# Tuning a helical minibinder against protoporphyrinogen oxidase

The target is a Terrabacteria group protoporphyrinogen oxidase, or possibly one domain of it: MSHYFINDESLKDELKKISVNIKNQKYEFLTNSGVFSKEGLDFGSRLLIETIKNDNFSRIADVGCGYGPIGIVLAKENPESTVWMYDINERAIKLAETNAELNQVKNVKIKENDALDNVKEKFDLVVTNPPIRAGKKIVFKIYEQAYERLEENGSFYCVIQKKQGAPSSFEKLSELFSTCEIVAKLKGYWIIFAKK

The starting design is a 90-residue minibinder: NEELKKQIAITTGIIRTYKAQSEAIVAQIDAALERRDEVEASDEGSDEEKQAEIEALGKLKVALVDAYFFVQDLWEAAVKRKRELIAALQ

The two are predicted to dock like this:
């Protein structure tokens, strides 16, 4: 009995709701207790969302979507597109599904998946805030798979902290893509843009 | 003080009730998601029937999220009250 102790002053798997405004649109997201900015949304994800230039994207992939902020915002901003959202973590996928409902976003396909393993769809945009703690091998796997799944002239964006290997990501992406640029640097975060 | 101790015990029970309710609500949200996956994967039912159930599950999830935060606010208030009662003992 006492071994399954319930701490009366905490909730197990406590949900938090954050409210953010992005480009004059309000969003609400459920997240677990975790690290995020004082603005409620993780700074890297916000910077990535605000940096991506609209280019009439029709098939978008958000790889490592977490609770879904990037994919859901892209889906809301691109109502005629389809946004595929992938994460290996089942709990993250459940949050992302609920968050799509909360923001009245229907043009998403949310799936538990290891990076883009066995994905047959082609995309004109791939975005990622990759799981840096999974290691360089996993992050570079995402870049290689993104390149493979992009159509010719398809666009890629990612956000990486300088201290977490943004320069090596830039070097790797420059080897894979015909165009590769750093399009924003702010608070130690780099937004890297690449084109197939 | 015997009255303070009684109120701490009552408030502890209230906290445990809200905690159980919040956990039940999360379980219902998860169940609605699992049912949605089952409906999408099923070969049974018309596309119209499947879409209607998926829409109903979406509305249910939104209502459950609202209920979750209503209960969480009550839980937080009860935890704060318990802390005040304990501080009043000494």
């Amino acid at each position: 009995m006492s071994h399954y102790f319930i701490n009366d002053e905490s909730l197990k798997d406590e949900l938090k709701k954050i409210s953010v405004n992005i480009k004059n649109q309000k969003y609400e997201f459920l997240t677990n207790s975790g690290v995020f900015s004082k603005e409620g949304l993780d700074f890297g994800s916000r910077l990535l969302i605000e940096t991506i230039k609209n280019d009439n994207f029709s098939r978008i992939a958000d790889v490592g979507c977490g609770y879904g902020p990037i994919g859901i915002v892209l889906a809301k901003e691109n109502p005629e597109s389809t946004v595929w959202m992938y994460d290996i973590n089942e709990r993250a996928i459940k949050l992302a599904e609920t968050n799509a409902e909360l923001n009245q976003v229907k043009n998403v396909k949310i799936k538990e998946n290891d990076a883009l393993d066995n994905v047959k769809e082609k995309f004109d945009l791939v975005v990622t805030n990759p799981p840096i703690r999974a290691g360089k091998k996993i992050v570079f796997k995402i870049y290689e798979q993104a390149y493979e799944r992009l159509e010719e002239n398809g666009s890629f964006y990612c956000v990486i902290q300088k201290k977490q290997g943004a320069p090596s990501s830039f070097e790797k992406l420059s080897e894979l893509f015909s165009t590769c640029e750093i399009v924003a640097k702010l608070k130690g975060y780099w937004i890297i843009f690449a084109k197939k | 003080n015997e009255e303070l101790k009684k109120q701490i015990a009552i408030t502890t029970g209230i906290i445990r009730t809200y905690k159980a309710q919040s956990e039940a609500i999360v379980a219902q949200i998860d169940a609605a998601l699992e049912r949605r996956d089952e409906v999408e994967a099923s070969d049974e039912g018309s596309d119209e029937e499947k879409q209607a159930e998926i829409e109903a599950l979406g509305k249910l999830k939104v209502a459950l999220v609202d209920a979750y935060f209503f209960v969480q606010d009550l839980w937080e208030a009860a935890v704060k009250r318990k802390r005040e009662l304990i501080a009043a003992l000494q």

The binder lays two helices across a site built from loops, strands and a helical face. Helix 1 runs from the target loop at N7 to L11 toward target K94 and E97. Helix 2 sets K61 against target E101, V62 and V65 against target L102, Y68 and F69 against the strand around target L15, and W75 against the loop.

All structures and outcomes here are computed rather than measured, so every statement about binding is a prediction. Each mutant is made from the best design so far, which I call the parent.

## 1. W75N

In terms of predicted binding, W75N makes the binder inferior to the parent. W75, on helix 2, lies across target E9, S10 and L11 and hydrogen-bonds to the backbone of target D8. Asparagine can donate a hydrogen bond too, but it probably lacks the reach and surface to cover this loop. The mutant has no reliable pose in which to check that.

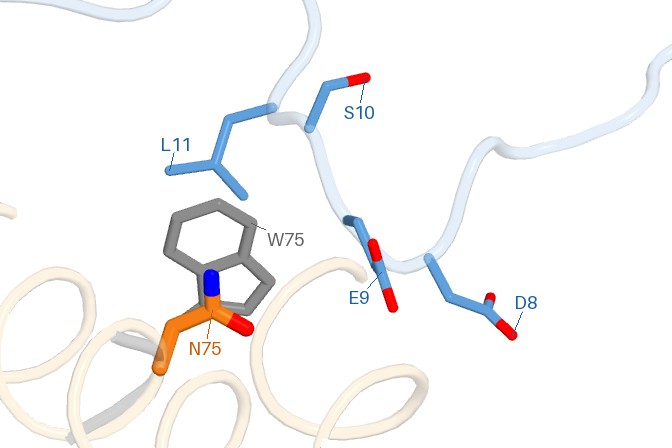
W75N laid onto the parent's pose, with the old side chain in gray, the new one in orange, and target D8, E9, S10 and L11 in blue. Each close-up shows one of several predicted models, with close polar atoms joined by dashes; the description keeps to bonds found in a majority of the models.

## 2. W75Y

With W75Y, the binder is predicted to underperform the parent. Tyrosine keeps an aromatic ring where tryptophan meets the target loop, yet the complex cannot be placed with confidence. The smaller ring may cover the loop less well, or its hydroxyl may land somewhere unsuitable.

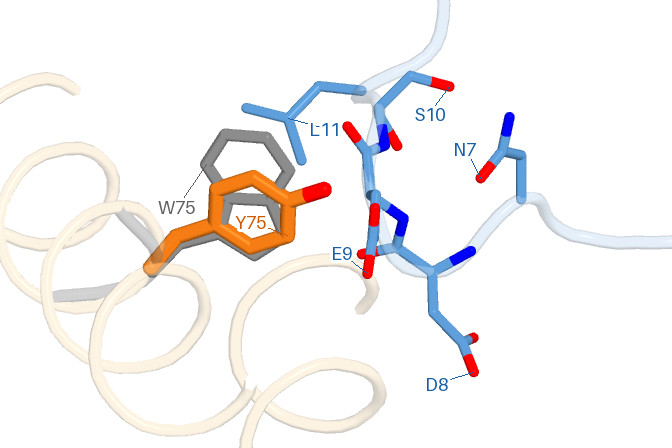
W75Y superimposed on the parent's pose, beside target residues N7 to L11.

## 3. V62A

Modelled binding drops with V62A. In the parent, this helix 2 valine rests on target L102, a simple pairing of aliphatic side chains. No trustworthy pose emerges for the mutant, but I suspect alanine is too short to maintain that contact.

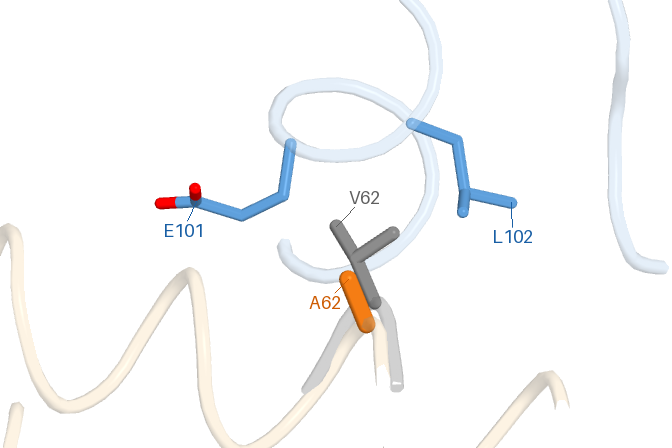
V62A on the parent's pose, with target E101 and L102.

## 4. V62F+V79N

V62F+V79N is expected to make the binder inferior to the parent. Both valines are on helix 2, V62 against target L102 and V79 against target E9. Phenylalanine may crowd the first contact, while asparagine gives up nonpolar surface at the second and is a poor helix former. With the docking uncertain and the mutations made together, neither can be singled out.

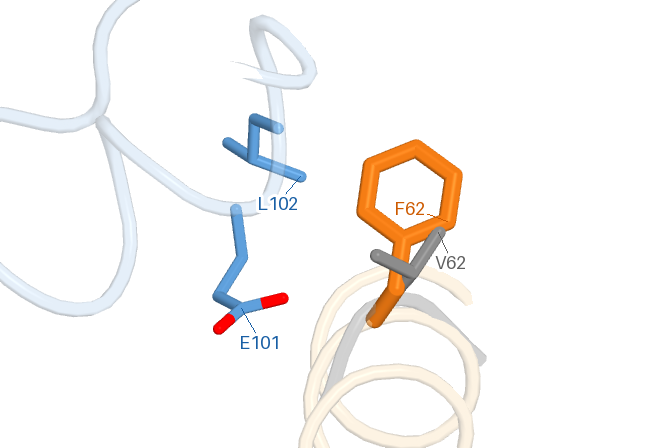
V62F overlaid on the parent's pose, near target E101 and L102.

## 5. K19R+S22L

Carrying K19R+S22L, the binder is predicted to outperform the parent. Both positions face the target loop from helix 1. K19 touches target L11 and hydrogen-bonds to the backbone of target N7 and S10. Arginine keeps the L11 and N7 contacts, gives up the S10 bond and adds a salt bridge to target D8.

Meanwhile, leucine at position 22 settles against target L11, which serine only grazes. Better burial of L11 and the new charge pair are both plausible contributors, and this mutant cannot separate them. It becomes the parent.

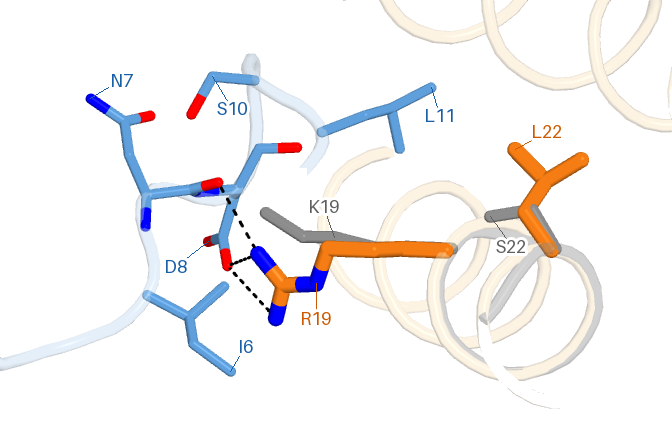
K19R+S22L with target I6, N7, D8, S10 and L11.

## 6. W75F

Computed binding stays about level with W75F. In this parent, W75 lies on target E9, S10 and L11 but no longer bonds to the D8 backbone. Phenylalanine retains E9 and L11 and loses S10, while binder V62 picks up a contact with target E101.

A plain aromatic ring therefore seems sufficient here. Tyrosine's earlier loss might reflect its hydroxyl, though it was tested in a different parent. W75 stays.

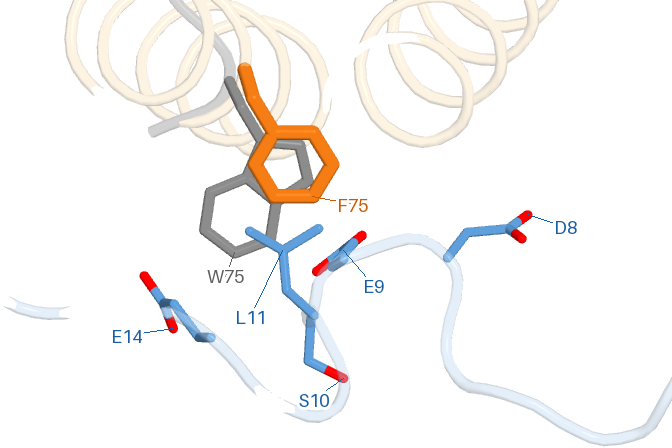
W75F beside target D8, E9, S10, L11 and E14.

## 7. V65I+Y68V

For predicted binding, V65I+Y68V leaves the binder far inferior to the parent. These residues sit in the middle of helix 2, where V65 nestles against target L30 and L102, and Y68 both leans on target L15 and hydrogen-bonds to its backbone.

Valine at 68 has neither the ring nor the hydroxyl, and isoleucine at 65 adds bulk to what may already be a snug fit. Either could hurt, and the mutant yields no dependable pose to help distinguish them.

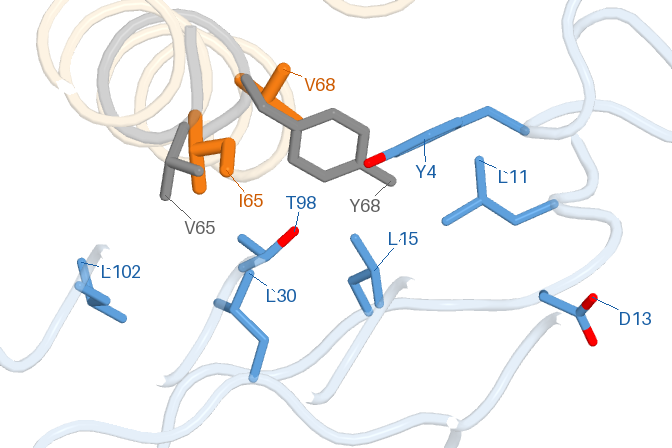
V65I+Y68V among target residues including L11, L15, L30, T98 and L102.

## 8. D30Y+R36K

With D30Y+R36K, the binder is expected to perform much like the parent. On helix 1, D30 forms a salt bridge with target R91, and R36 forms one with target E97. Both bridges disappear: the tyrosine lies against target K94 instead, and the lysine finds no lasting partner.

These charge pairs may be worth little, or the new packing may offset their loss. Neither mutation is carried forward.

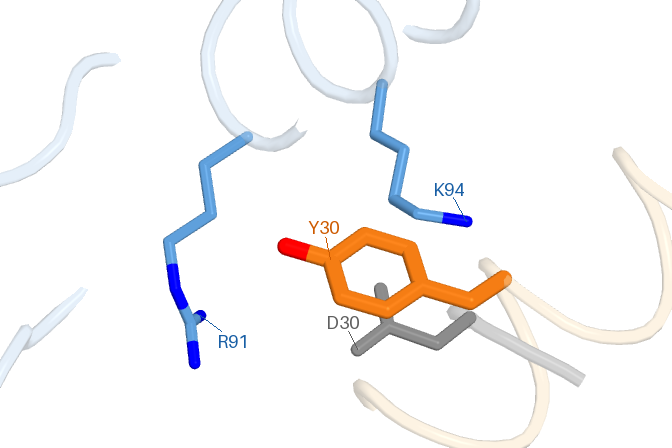
D30Y with target R91 and K94.

## 9. Y68V+K82M

Predicted binding drops sharply with Y68V+K82M. Helix 2 again loses the tyrosine that holds target L15, and methionine cannot replace the salt bridge from K82 to target E9. The mutant's placement is unreliable. Y68V is now common to two large losses, which makes it the natural suspect, although neither mutant isolates it.

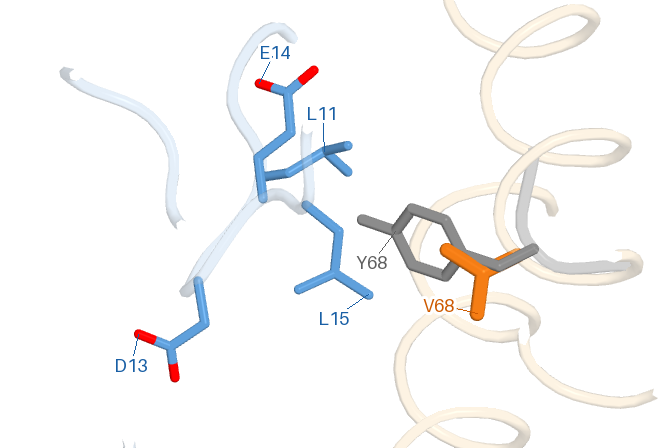
Y68V laid onto the parent's pose, with target L11, D13, E14 and L15.

## 10. F69L

F69L makes the binder inferior to the parent in modelled binding. From helix 2, F69 spreads over the target's strand residues L15, K16, K17 and L30. Leucine is also hydrophobic, but it gives no convincing pose. My inference is that this surface favors the breadth and flatness of a ring.

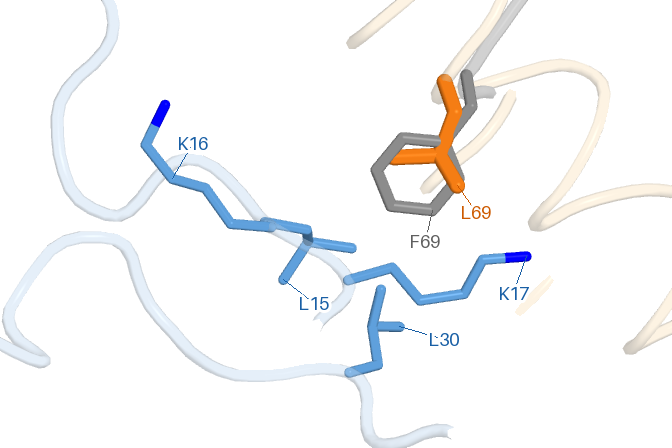
F69L against target L15, K16, K17 and L30.

## 11. F69I

With F69I, the binder is predicted to underperform the parent by a wide margin. The same ring is removed from the target strands, and the binding mode is again unresolved. Isoleucine branches right next to the backbone, so it may reach that surface even less well than leucine and sit less comfortably in the helix.

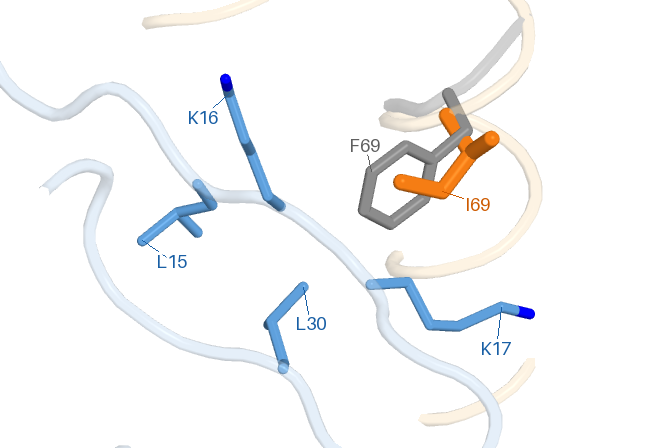
F69I with target L15, K16, K17 and L30.

## 12. R19W+F69E

Computed binding falls steeply with R19W+F69E. On helix 1, R19 bonds to the backbone of target N7, pairs with D8 and touches L11, and tryptophan replaces that flexible cation with a rigid, neutral ring. On helix 2, glutamate puts a charge where F69 covers target L15 and L30.

One might expect nearby target K16 and K17 to welcome an acid, but there is no sign of a rescue. No pose is credible, and the loss cannot be divided between the mutations.

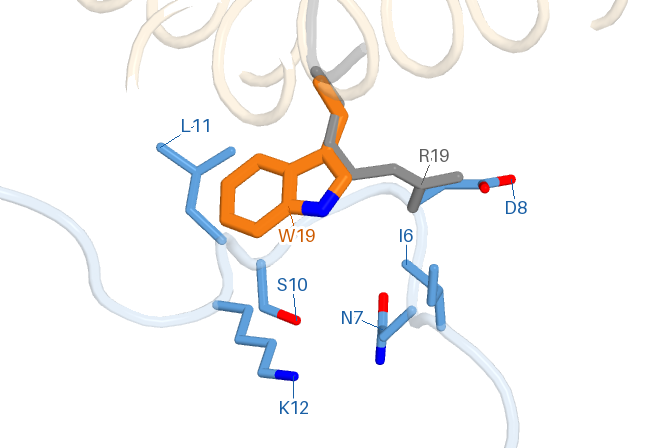
R19W superimposed on the parent's pose, near target residues including N7, D8, S10 and L11.

## 13. F69Q

In predicted binding, F69Q leaves the binder far inferior to the parent. Glutamine offers a flexible, polar side chain to the target leucines that F69 covers, so a large loss here does not require a charge. Its own contacts cannot be read reliably. Taken with leucine and isoleucine, it suggests that the position needs both nonpolar character and aromatic shape.

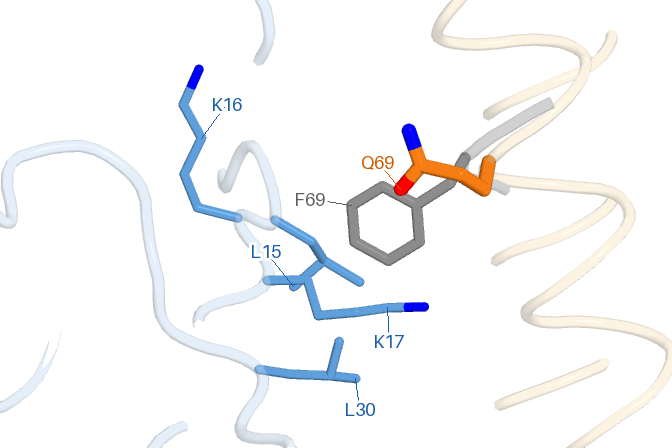
F69Q on the parent's pose, beside target L15, K16, K17 and L30.

## 14. K61R

With K61R, the binder is predicted to outperform the parent by a wide margin. This helix 2 lysine forms a salt bridge with target E101, and so does the arginine. Elsewhere, binder R19 loses its bridge to target D8, so the contacts alone do not explain the gain.

A guanidinium group can meet a carboxylate with paired hydrogen bonds and reaches farther than lysine's amine, which may give a better-formed bridge. K61R is carried forward.

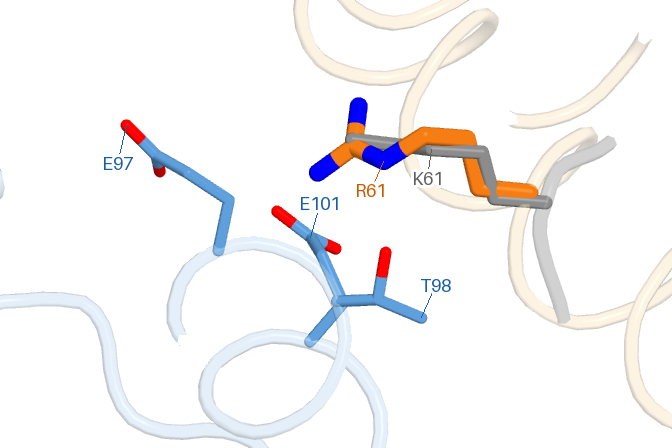
K61R with target E97, T98 and E101.

## 15. D30L+V65A

Modelled binding drops heavily with D30L+V65A. In the current parent, binder D30 pairs with target R91 and K94, which leucine cannot do. Alanine at 65 trims the side chain that fills the space by target L30 and L102.

The mutant has no well-defined pose. Since D30 was replaced without evident cost in mutant 8, I lean toward a gap at position 65 as the cause, but that was a different substitution in a different parent.

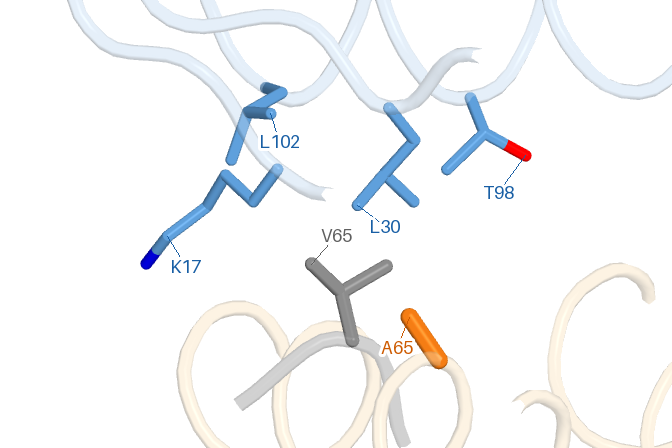
V65A with target K17, L30, T98 and L102.

## 16. A9E+D37N

A9E+D37N is predicted to make the binder superior to the parent. Neither helix 1 position holds a persistent target contact before or after. What changes is elsewhere: binder I8 and I86 both come to rest on target Y4.

In the starting design D37 lies close to target E97, so neutralizing it could ease some repulsion, and the new glutamate might shift how the binder sits. Both ideas are speculative, and the effect looks indirect. The pair is kept in the new parent.

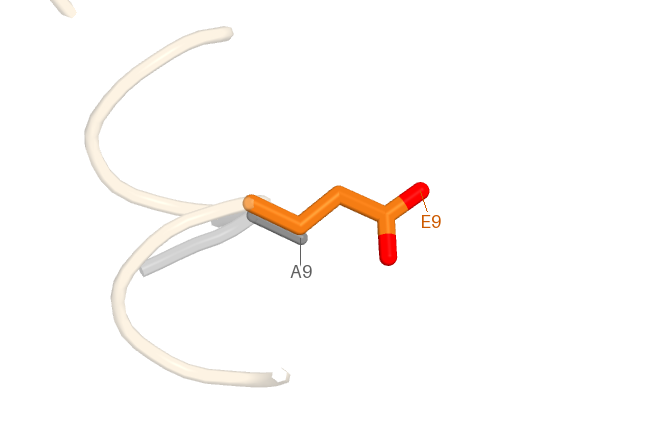
A9E on the binder, with no target residue close enough to be drawn.

## 17. R36P+I86V

With R36P+I86V, the binder is expected to fall far short of the parent. Proline removes the salt bridge from position 36 to target E97 and is likely to distort helix 1. Near the end of helix 2, I86 touches target Y4 and F5, whereas the shorter valine holds neither. Binder I8 also lets go of Y4, although binder D30 gains packing against target K94.

Mutant 8 tolerated losing the E97 bridge, so helix distortion or the lost aromatic contacts seem the likelier causes. The parent is retained.

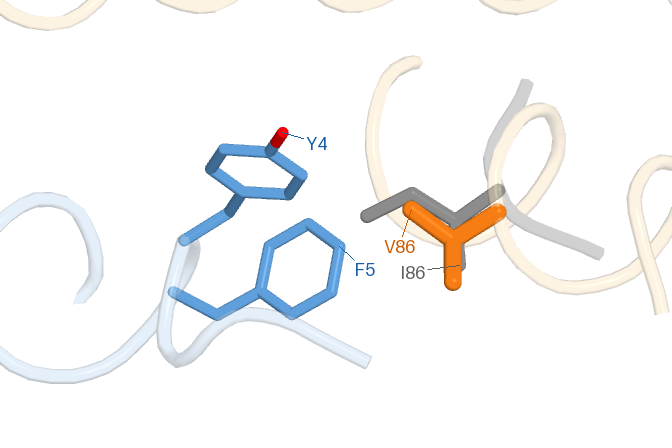
I86V with target Y4 and F5.

## The final design

The best design is mutant 16, which carries A9E+K19R+S22L+D37N+K61R. It is predicted to bind far better than the starting design, and its interface is modelled with confidence.

Final sequence: NEELKKQIEITTGIIRTYRAQLEAIVAQIDAALERRNEVEASDEGSDEEKQAEIEALGKLRVALVDAYFFVQDLWEAAVKRKRELIAALQ

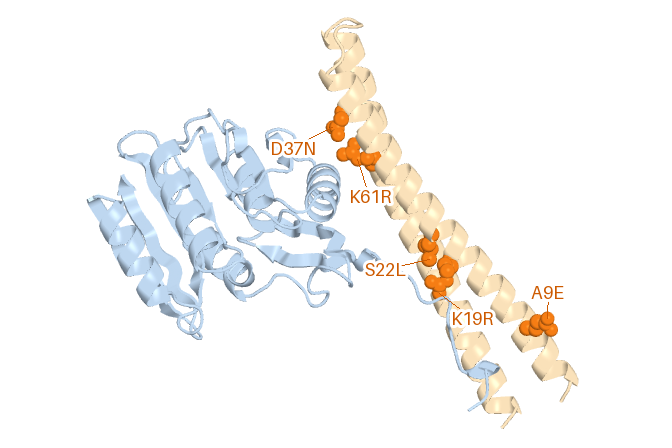
The whole final complex, with the target in pale blue, the binder in pale orange, and the side chains that differ from the start as orange spheres.

## What this target wants from a binder

The predictions favor a nonpolar core on helix 2, matched to target L15, L30 and L102. The clearest preference is for phenylalanine at binder position 69, where aliphatic and polar replacements all lose ground. Valine is preferred to alanine at 62. V65 and Y68, with its bond to the target backbone, also look worth keeping, though that evidence comes from double mutants.

Beside this core, arginine at 61 facing target E101 gives the largest predicted gain. At the target loop, the models favor tryptophan or phenylalanine at 75, and R19 together with L22, all gathered on target L11. R19's polar contacts are absent from the final model, so covering L11 appears to be the durable feature. Binder E9 with N37 is favored as a pair, and comes with I8 and I86 resting on the target's Y4 and F5 patch. The salt bridges from binder positions 30 and 36 seem more negotiable.

The predictions argue against shrinking the core side chains, putting a polar group at 69, or using asparagine or tyrosine at 75. More tentatively, they also disfavor extra bulk at 62 or 65, a shorter side chain at 86, and proline within helix 1.